# Substitutions in a minibinder against a Thermococcus rubrerythrin-domain protein

The target was a rubrerythrin diiron-binding domain-containing protein from Thermococcus.

Target sequence: MVIDVDIIQDVEILLKNLNGYELLSYAICNEKCGAETYEWLAKRVEGMLADEFLQLAGEKRKHAAQMSELFERLYPGMKPLEFNAPPLDTLPVCTEMMRVGDVENALALALISEAMGRDIYRKLQRMAGDEEVATLFGELAAIKENAYERLLKLYNEVIGE

Starting binder: MEDLPPETFDEFYDKHRDFVEPAFERFLDWLKDFFDFNDDDDDGFSPEEEEEIFDRIYEKMMEKAREVLLDMYEERLKREKRKRR

This is the structural model for those sequences.
Amino acid sequence: MVIDVDIIQDVEILLKNLNGYELLSYAICNEKCGAETYEWLAKRVEGMLADEFLQLAGEKRKHAAQMSELFERLYPGMKPLEFNAPPLDTLPVCTEMMRVGDVENALALALISEAMGRDIYRKLQRMAGDEEVATLFGELAAIKENAYERLLKLYNEVIGE
Amino acid sequence: MEDLPPETFDEFYDKHRDFVEPAFERFLDWLKDFFDFNDDDDDGFSPEEEEEIFDRIYEKMMEKAREVLLDMYEERLKREKRKRR
Repeated sequence: MVIDVDIIQDVEILLKNLNGYELLSYAICNEKCGAETYEWLAKRVEGMLADEFLQLAGEKRKHAAQMSELFERLYPGMKPLEFNAPPLDTLPVCTEMMRVGDVENALALALISEAMGRDIYRKLQRMAGDEEVATLFGELAAIKENAYERLLKLYNEVIGE
Repeated sequence: MEDLPPETFDEFYDKHRDFVEPAFERFLDWLKDFFDFNDDDDDGFSPEEEEEIFDRIYEKMMEKAREVLLDMYEERLKREKRKRR
């Protein structure tokens, strides 16, 4: 047996064990926590940087709303699972971010989270049994790639201040 | 005055690693708990298989983190070059 099963297949093995209800619940939570992260960042910077972080936060809340609408159609009358664990966006507004005062580290985690989220949404796109769900995840992956580029630009501005 | 030597990527990486690794460890602990919660029979992995899977996931997460930190470091280098002209 050739062991070329790697990190991508390991993540796919784990994701296969989640049903669509769990995956969509996690994605909704992830986007909401991401929005809170950008809102936290906006409070710690001034001027145009704050405006850009608030715009990113608003975009994440819009995405969470879109996924919540899809959730209602797929699972009428149910509520998304609530997770008390940190989301894949590893910025812990939900847990410990308020103890970290270092904006540069928070931006590093945000950048990592956008890159990882892009990869995960592309996998969710391939796993989706519903074409509308697959299209949504593909769009979200593209949005995360764009957000990564925007965040890297903002990082350059943060270190220049 | 004379410029200080530029920070190396290894120095930059070490500065951020102390923050990134605990965040990844918490996420990985969540993954372990989540899969234990959803796996109540022999569909699960052996302890050795689980450890190997989570070790590989952690390695991949750290590889992605390193790629991102390199992008950030390169942005710093570009800014320093513009400053000097």

All structures and outcomes here came from computational prediction, not from measurement.

## Mutant 1

The binder received Phe35Asp, Asp71Thr and Met72Phe. Phe35 had touched target Leu14, Asp71 had hydrogen-bonded to target Tyr148, and Met72 had rested against target Ala108, Leu111 and Tyr155. The predicted interaction was far weaker than that of the starting design, which was kept. Phe72 held the same partners, but Asp35 left Leu14 and Thr71 lost the hydrogen bond. Either loss could have contributed.

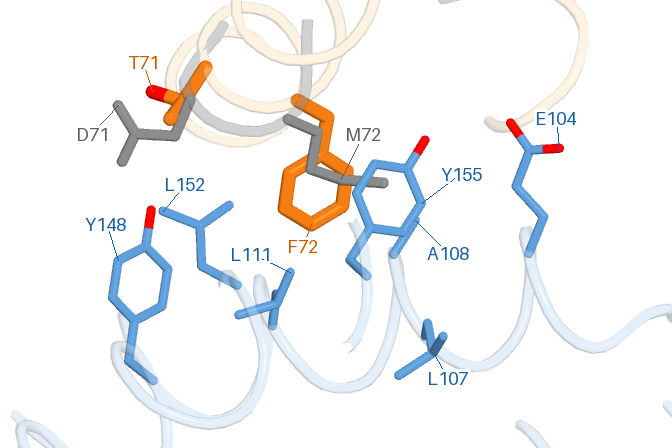
Met72Phe and Asp71Thr near target Leu111, Tyr148 and Tyr155, with old side chains gray, new ones orange and target residues blue. Only one of the repeated predictions is pictured each time, with dashes for its possible hydrogen bonds; only those that persist from model to model count as bonds in the text.

## Mutant 2

Ala23Ile, Ala65Glu and Val68Leu enlarged small residues on both binder helices. Ala23 had faced target Leu109, Ala65 target Ile112, and Val68 target Leu111, Ile112 and Tyr148. The computed effect on binding was severely detrimental. No reliable complex emerged, perhaps because this hydrophobic surface had little room for bulk or charge.

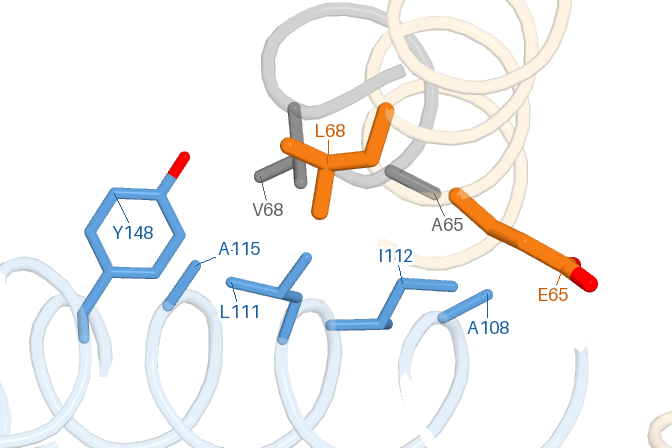
Val68Leu and Ala65Glu beside target Leu111, Ile112 and Tyr148.

## Mutant 3

Asn38Leu and Phe45Ala in the binder loop accompanied Ala65Leu and Arg76Glu. Asn38 had lacked a steady partner, while Phe45 had touched target Ile13, Ala65 target Ile112, and Arg76 target Tyr155 and Ile159. The mutant was predicted to bind worse than the best design so far. The binder shifted, and Leu38 reached target Leu18 and Glu22. However, Ala45 lost Ile13, Leu65 only grazed Ile112, and Glu76, though hydrogen-bonded to Tyr155, lay near target Glu104, which probably repelled it.

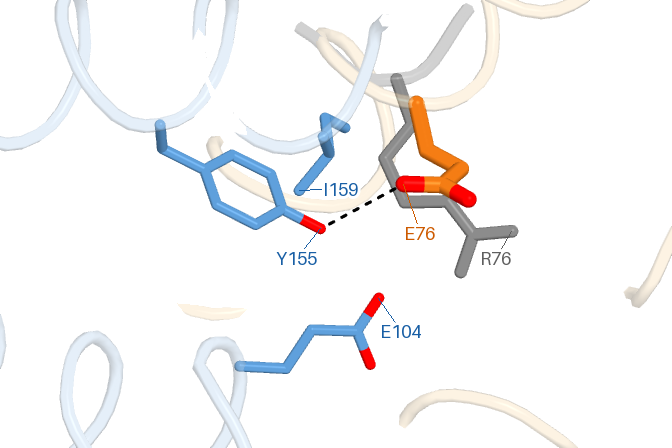
Arg76Glu with target Glu104, Tyr155 and Ile159.

## Mutant 4

This binder carried Trp30Phe, Ile53Lys, Val68Trp and Met72Tyr. Trp30 had lain against target Tyr26, Phe83, Ala85 and Pro86, Ile53 had grazed target Asp10, and Val68 and Met72 had shared target Leu111. Predicted affinity fell sharply. The binder could not be placed confidently, possibly because the aromatic rings at 68 and 72 crowded the interface.

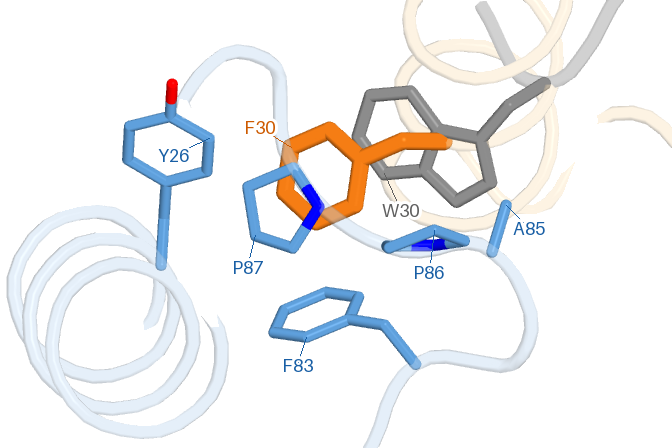
Trp30Phe near target Tyr26, Phe83 and Pro86.

## Mutant 5

The substitutions were Arg26Lys, Phe35Met and Phe45Tyr. Binder Arg26 had skimmed target Pro92, Thr95 and Glu96, while the loop phenylalanines had covered target Leu14 and Ile13. Modelled binding appeared essentially unaffected, and the changes were not kept. Lys26 met target Pro86, and Met35 and Tyr45 preserved the loop contacts, suggesting that other sizeable, largely nonpolar side chains could serve there.

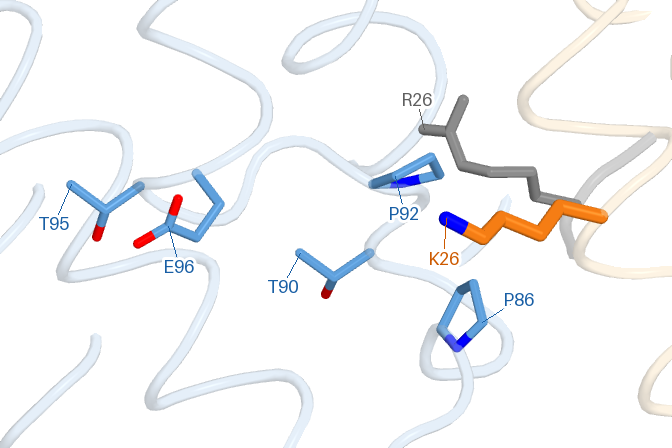
Arg26Lys near target Pro86, Pro92 and Glu96.

## Mutant 6

Arg26Tyr, Ile57Phe and Arg76Tyr added rings to the binder. Arg26 had been peripheral, Ile57 had contacted target Val11 and Leu14, and Arg76 target Tyr155 and Ile159. Grafting these onto the best design so far left its predicted grip about the same, so they were dropped. Phe57 kept its partners, while Tyr26 settled on target Thr95 and Tyr76 lost Tyr155, perhaps an even trade.

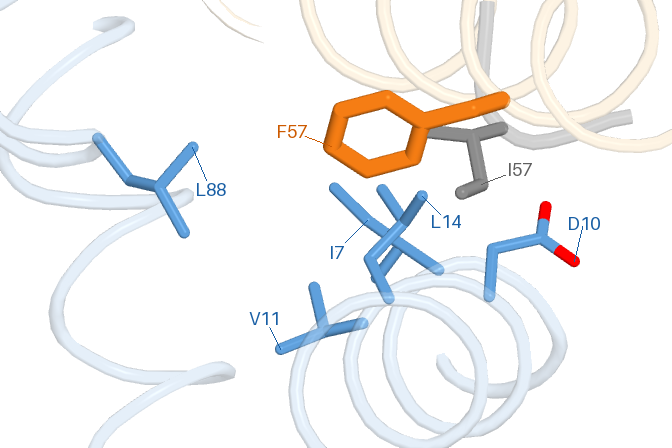
Ile57Phe beside target Val11 and Leu14.

## Mutant 7

Ile57Phe, Lys60Met and Val68Leu all lay on the binder's second helix. Ile57 had touched target Val11 and Leu14, Lys60 target Ile7, and Val68 target Leu111, Ile112 and Tyr148. The computed interaction was much weaker than that of the best design so far, with no dependable binding arrangement. Since Phe57 had been tolerated and Leu68 had also appeared in mutant 2, the leucine was the likeliest culprit.

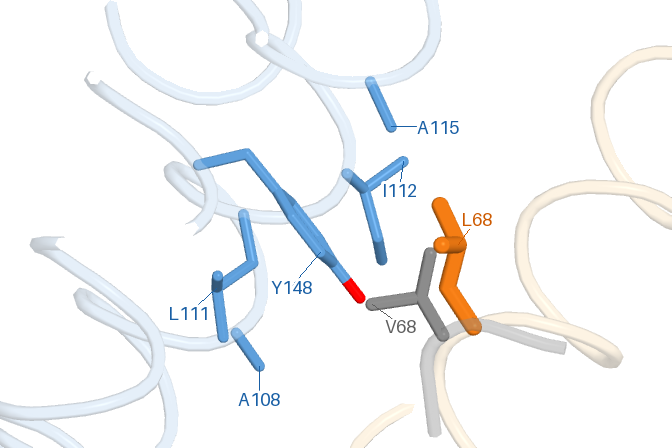
Val68Leu among target Leu111, Ile112 and Ala115.

## Mutant 8

Next came Ala23Leu, Lys64Arg, Ala65Gln and Met72Gln. Binder Lys64 had formed a salt bridge with target Asp119, and the others had lined the target helix bearing Ala108, Leu109 and Ile112. The predicted effect on binding was strongly detrimental. No convincing complex was obtained, but larger or polar side chains plausibly suited that close, nonpolar contact poorly.

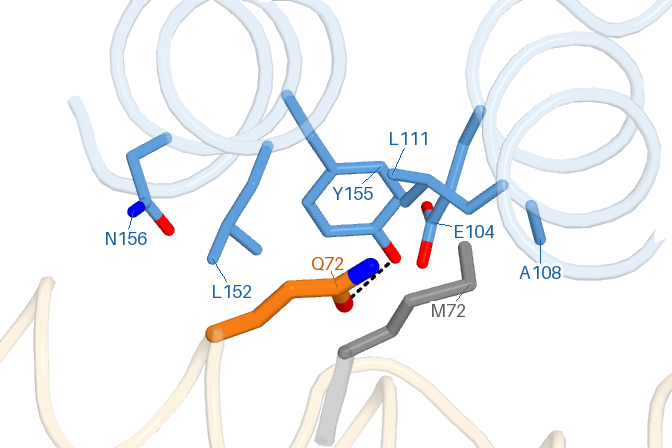
Met72Gln near target Ala108, Leu111 and Tyr155.

## Mutant 9

The binder took Phe19Val, Phe24Tyr, Phe45His and Val68Ile. Phe19 had touched target Val100, Asn105 and Leu109, Phe45 target Ile13, and both Phe24 and Val68 target Ile112. It was predicted to bind far worse than the best design so far. Val19 lost Val100 and His45 scarcely reached Ile13, while Tyr24 kept its partners and Ile68 added target Ala115. Lost packing or crowding at 68 might have been responsible.

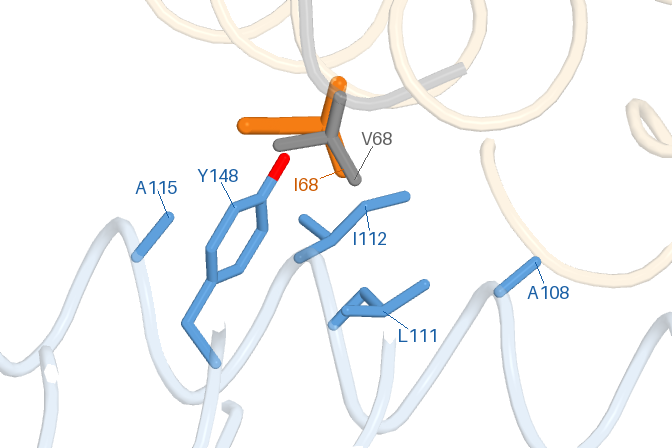
Val68Ile with target Ile112, Ala115 and Tyr148.

## Mutant 10

Phe35Thr, Val68Phe and Arg82His replaced binder residues that had, respectively, covered target Leu14, nestled by target Leu111 and Ile112, and brushed target Asn156. Computed affinity fell steeply. The binder's placement became uncertain, again consistent with limited room at 68, although removing the ring at 35 may also have mattered.

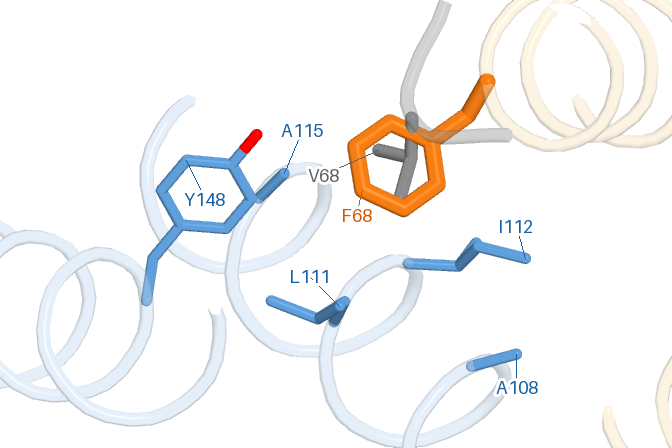
Val68Phe beside target Leu111, Ile112 and Tyr148.

## Mutant 11

This mutant combined Arg26Thr, Trp30Phe, Lys60Val and Arg82His. Both binder arginines had been marginal, Trp30 had occupied the patch around target Phe83, and Lys60 had touched target Ile7. Predicted binding appeared little changed, and the starting design stayed. Thr26 and His82 had no steady partners, Val60 added target Asp6, and Phe30 retained only target Ala85, suggesting that the tryptophan's broad contact was dispensable.

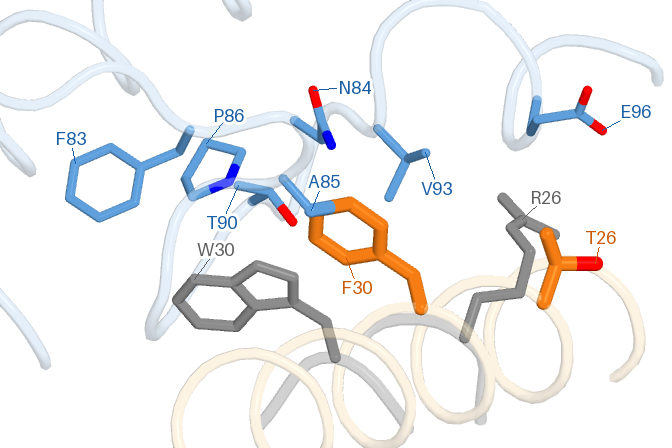
Trp30Phe and Arg26Thr near target Phe83, Ala85 and Glu96.

## Mutant 12

The binder received Val20His, Ala23Leu, Phe24Ile and Met72Leu. The first three positions had together covered target Leu109, Ile112 and Met116, and Met72 target Ala108, Leu111 and Tyr155. The substitutions loosened the modelled grip of the best design so far. The binder moved, and although Leu72 gained target Leu152, His20 lost Leu109 and Ile24 lost Ile112. Poorer hydrophobic packing by the first helix was a plausible cause.

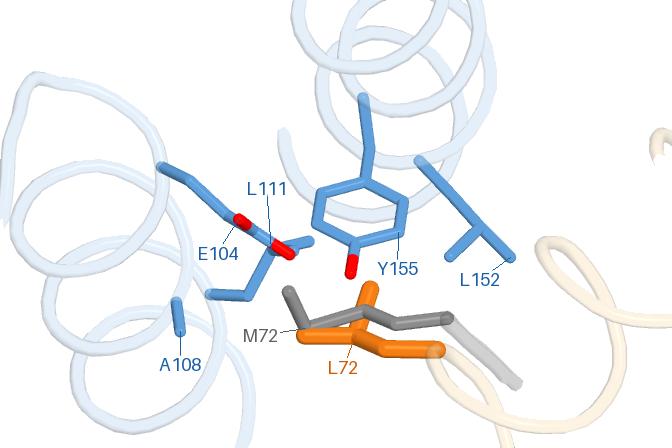
Met72Leu among target Leu111, Leu152 and Tyr155.

## Mutant 13

Phe34Tyr, Phe35Leu and Val68Lys came together. Binder Phe34 had touched target Leu18 and Phe83, Phe35 target Leu14, and Val68 target Leu111, Ile112 and Tyr148. The predicted interaction was far weaker than that of the best design so far. Tyr34 hydrogen-bonded to target Glu22 and Leu35 kept Leu14, but Lys68 left Leu111 and Ile112, probably because a charged side chain fitted that greasy site badly.

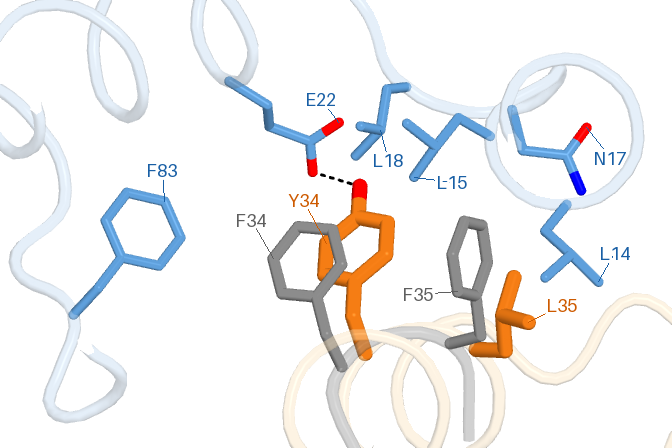
Phe34Tyr and Phe35Leu near target Leu14, Leu18 and Glu22.

## Mutant 14

The substitutions were Phe19Asn, Met61Phe and Glu75Thr. Binder Phe19 had contacted target Val100, Asn105 and Leu109, Met61 target Met116, and Glu75 target Leu152. The computed effect on binding was roughly neutral, and nothing was carried forward. Asn19 kept only Asn105, Phe61 added target Ile7, and Thr75 switched to target Tyr155 and Asn156, so gains may have offset losses.

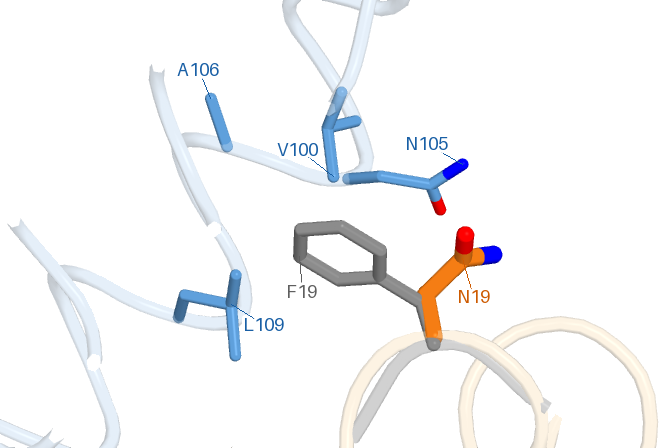
Phe19Asn with target Val100, Asn105 and Leu109.

## Mutant 15

This binder carried His16Phe, Arg26Lys, Trp30Lys and Lys60Gln. His16 had touched target Glu104 and hydrogen-bonded to target Asn105, Arg26 had been peripheral, Trp30 had sat by target Phe83, and Lys60 by target Ile7. It was predicted to bind better and became the best design so far.

The binder shifted, with Phe16 against target Glu104, Asn105 and Ala108, Lys30 against target Pro87 and Val93, and Lys26 still marginal. Gln60 hydrogen-bonded to target Asp10 and to the backbone of target Gln9 and Asp10. An amide can both donate and accept hydrogen bonds, so it may have helped, but no substitution was tested alone.

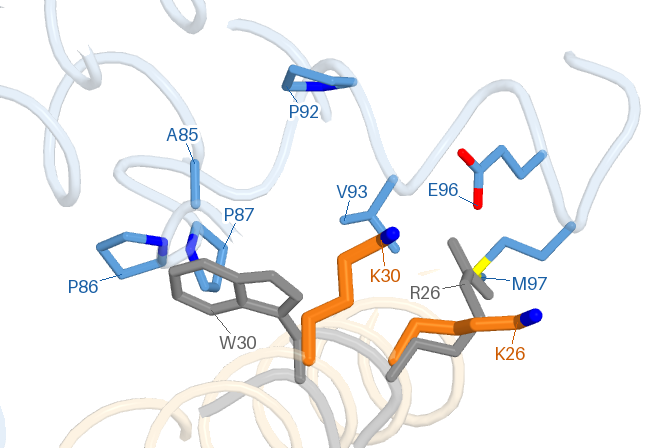
Trp30Lys and Arg26Lys near target Pro87, Val93 and Met97.

## Mutant 16

Gln60Met, Glu63Trp, Leu69Trp and Met72Val were made on mutant 15. Binder Gln60 had hydrogen-bonded around target Asp10, Glu63 had touched target Ile7, Leu69 had grazed target Ala108, and Met72 had spanned target Ala108, Leu111 and Tyr155. Predicted affinity fell a long way, so mutant 15 stayed. In a shifted complex Trp69 met Ala108, but Trp63 had no steady partner, Met60 lacked the hydrogen bonds and Val72 reached only Tyr155. The losses at 60 and 72 seemed the likeliest causes.

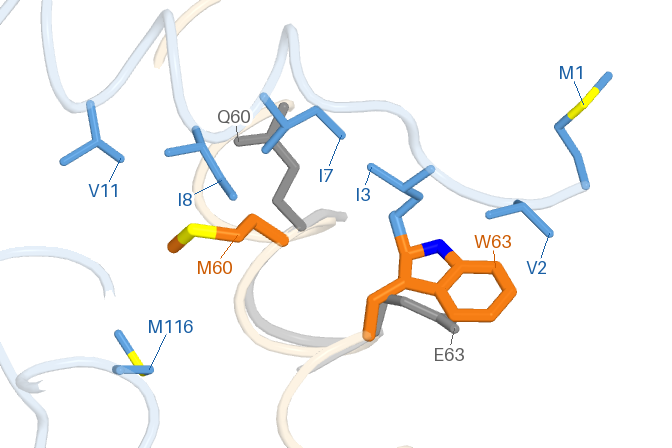
Gln60Met and Glu63Trp near target Ile7, Ile8 and Val11.

## Mutant 17

Phe24Leu, Phe27Val and Phe34Leu trimmed the binder's first helix. In mutant 15, Phe24 had touched target Thr90, Ile112 and Met116, Phe27 target Pro87, Asp89 and Thr90, and Phe34 target Leu18, Tyr26 and Pro86. Grafting them onto the best design so far improved its predicted grip, and they were kept.

Leu24 only brushed its partners, Val27 lay along target Leu88 to Thr90, and Leu34 met target Phe83 and Pro87. Binder Phe19 and Val20 gained target Met97 and Ile112, respectively. Smaller side chains may have let the helix settle better, though the contacts did not clearly explain the gain.

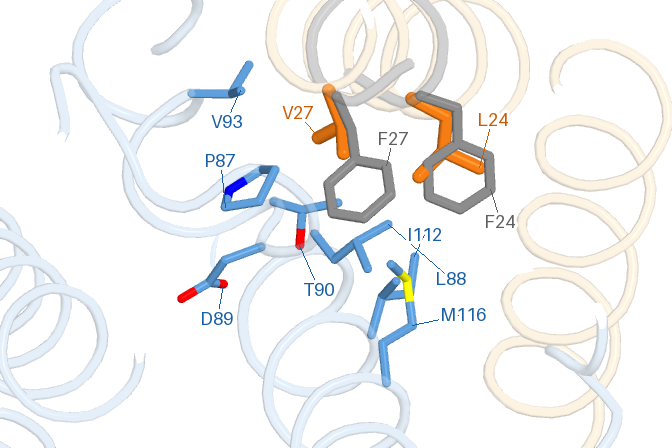
Phe27Val and Phe24Leu near target Leu88, Thr90 and Met116.

## What the predictions favored

The best design overall was mutant 17, which differed from the start by His16Phe, Phe24Leu, Arg26Lys, Phe27Val, Trp30Lys, Phe34Leu and Lys60Gln.

Final binder: MEDLPPETFDEFYDKFRDFVEPALEKVLDKLKDLFDFNDDDDDGFSPEEEEEIFDRIYEQMMEKAREVLLDMYEERLKREKRKRR

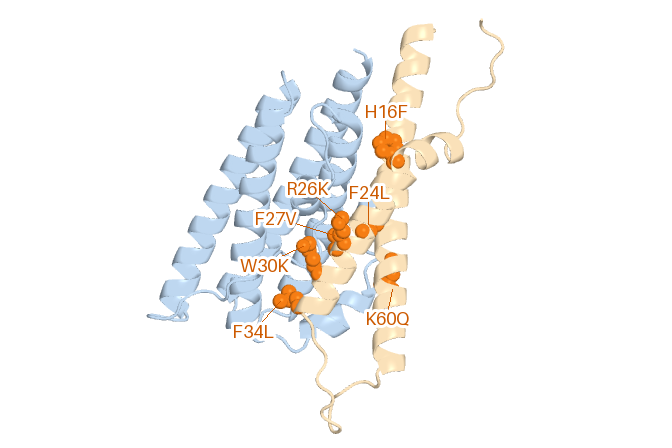
The final complex, with the target pale blue, the binder pale orange and the side chains that differ from the start as orange spheres.

The predictions favored a close, nonpolar fit against the target helix from Ala108 to Met116. The binder supplied small alanines at 23 and 65, a compact valine at 68 and a flexible methionine at 72. Every mutant that changed one of these fared worse, although always alongside other substitutions. Next to this core, binder Lys64 paired with target Asp119, and binder Asp71 hydrogen-bonded to target Tyr148.

Around target Val11, Ile13 and Leu14, the predictions favored sizeable hydrophobic side chains at binder positions 35, 45 and 57. The best design also had a glutamine at 60 hydrogen-bonding to target Asp10, a phenylalanine at 16, lysines at 26 and 30, and aliphatic residues in place of rings at 24, 27 and 34. These were supported only as groups.

The changes to avoid in the binder appeared to be extra bulk at 23, 65 or 68, charge at 65 or 68, replacement of Met72, small polar residues at 35, and an acid at 76 facing target Glu104.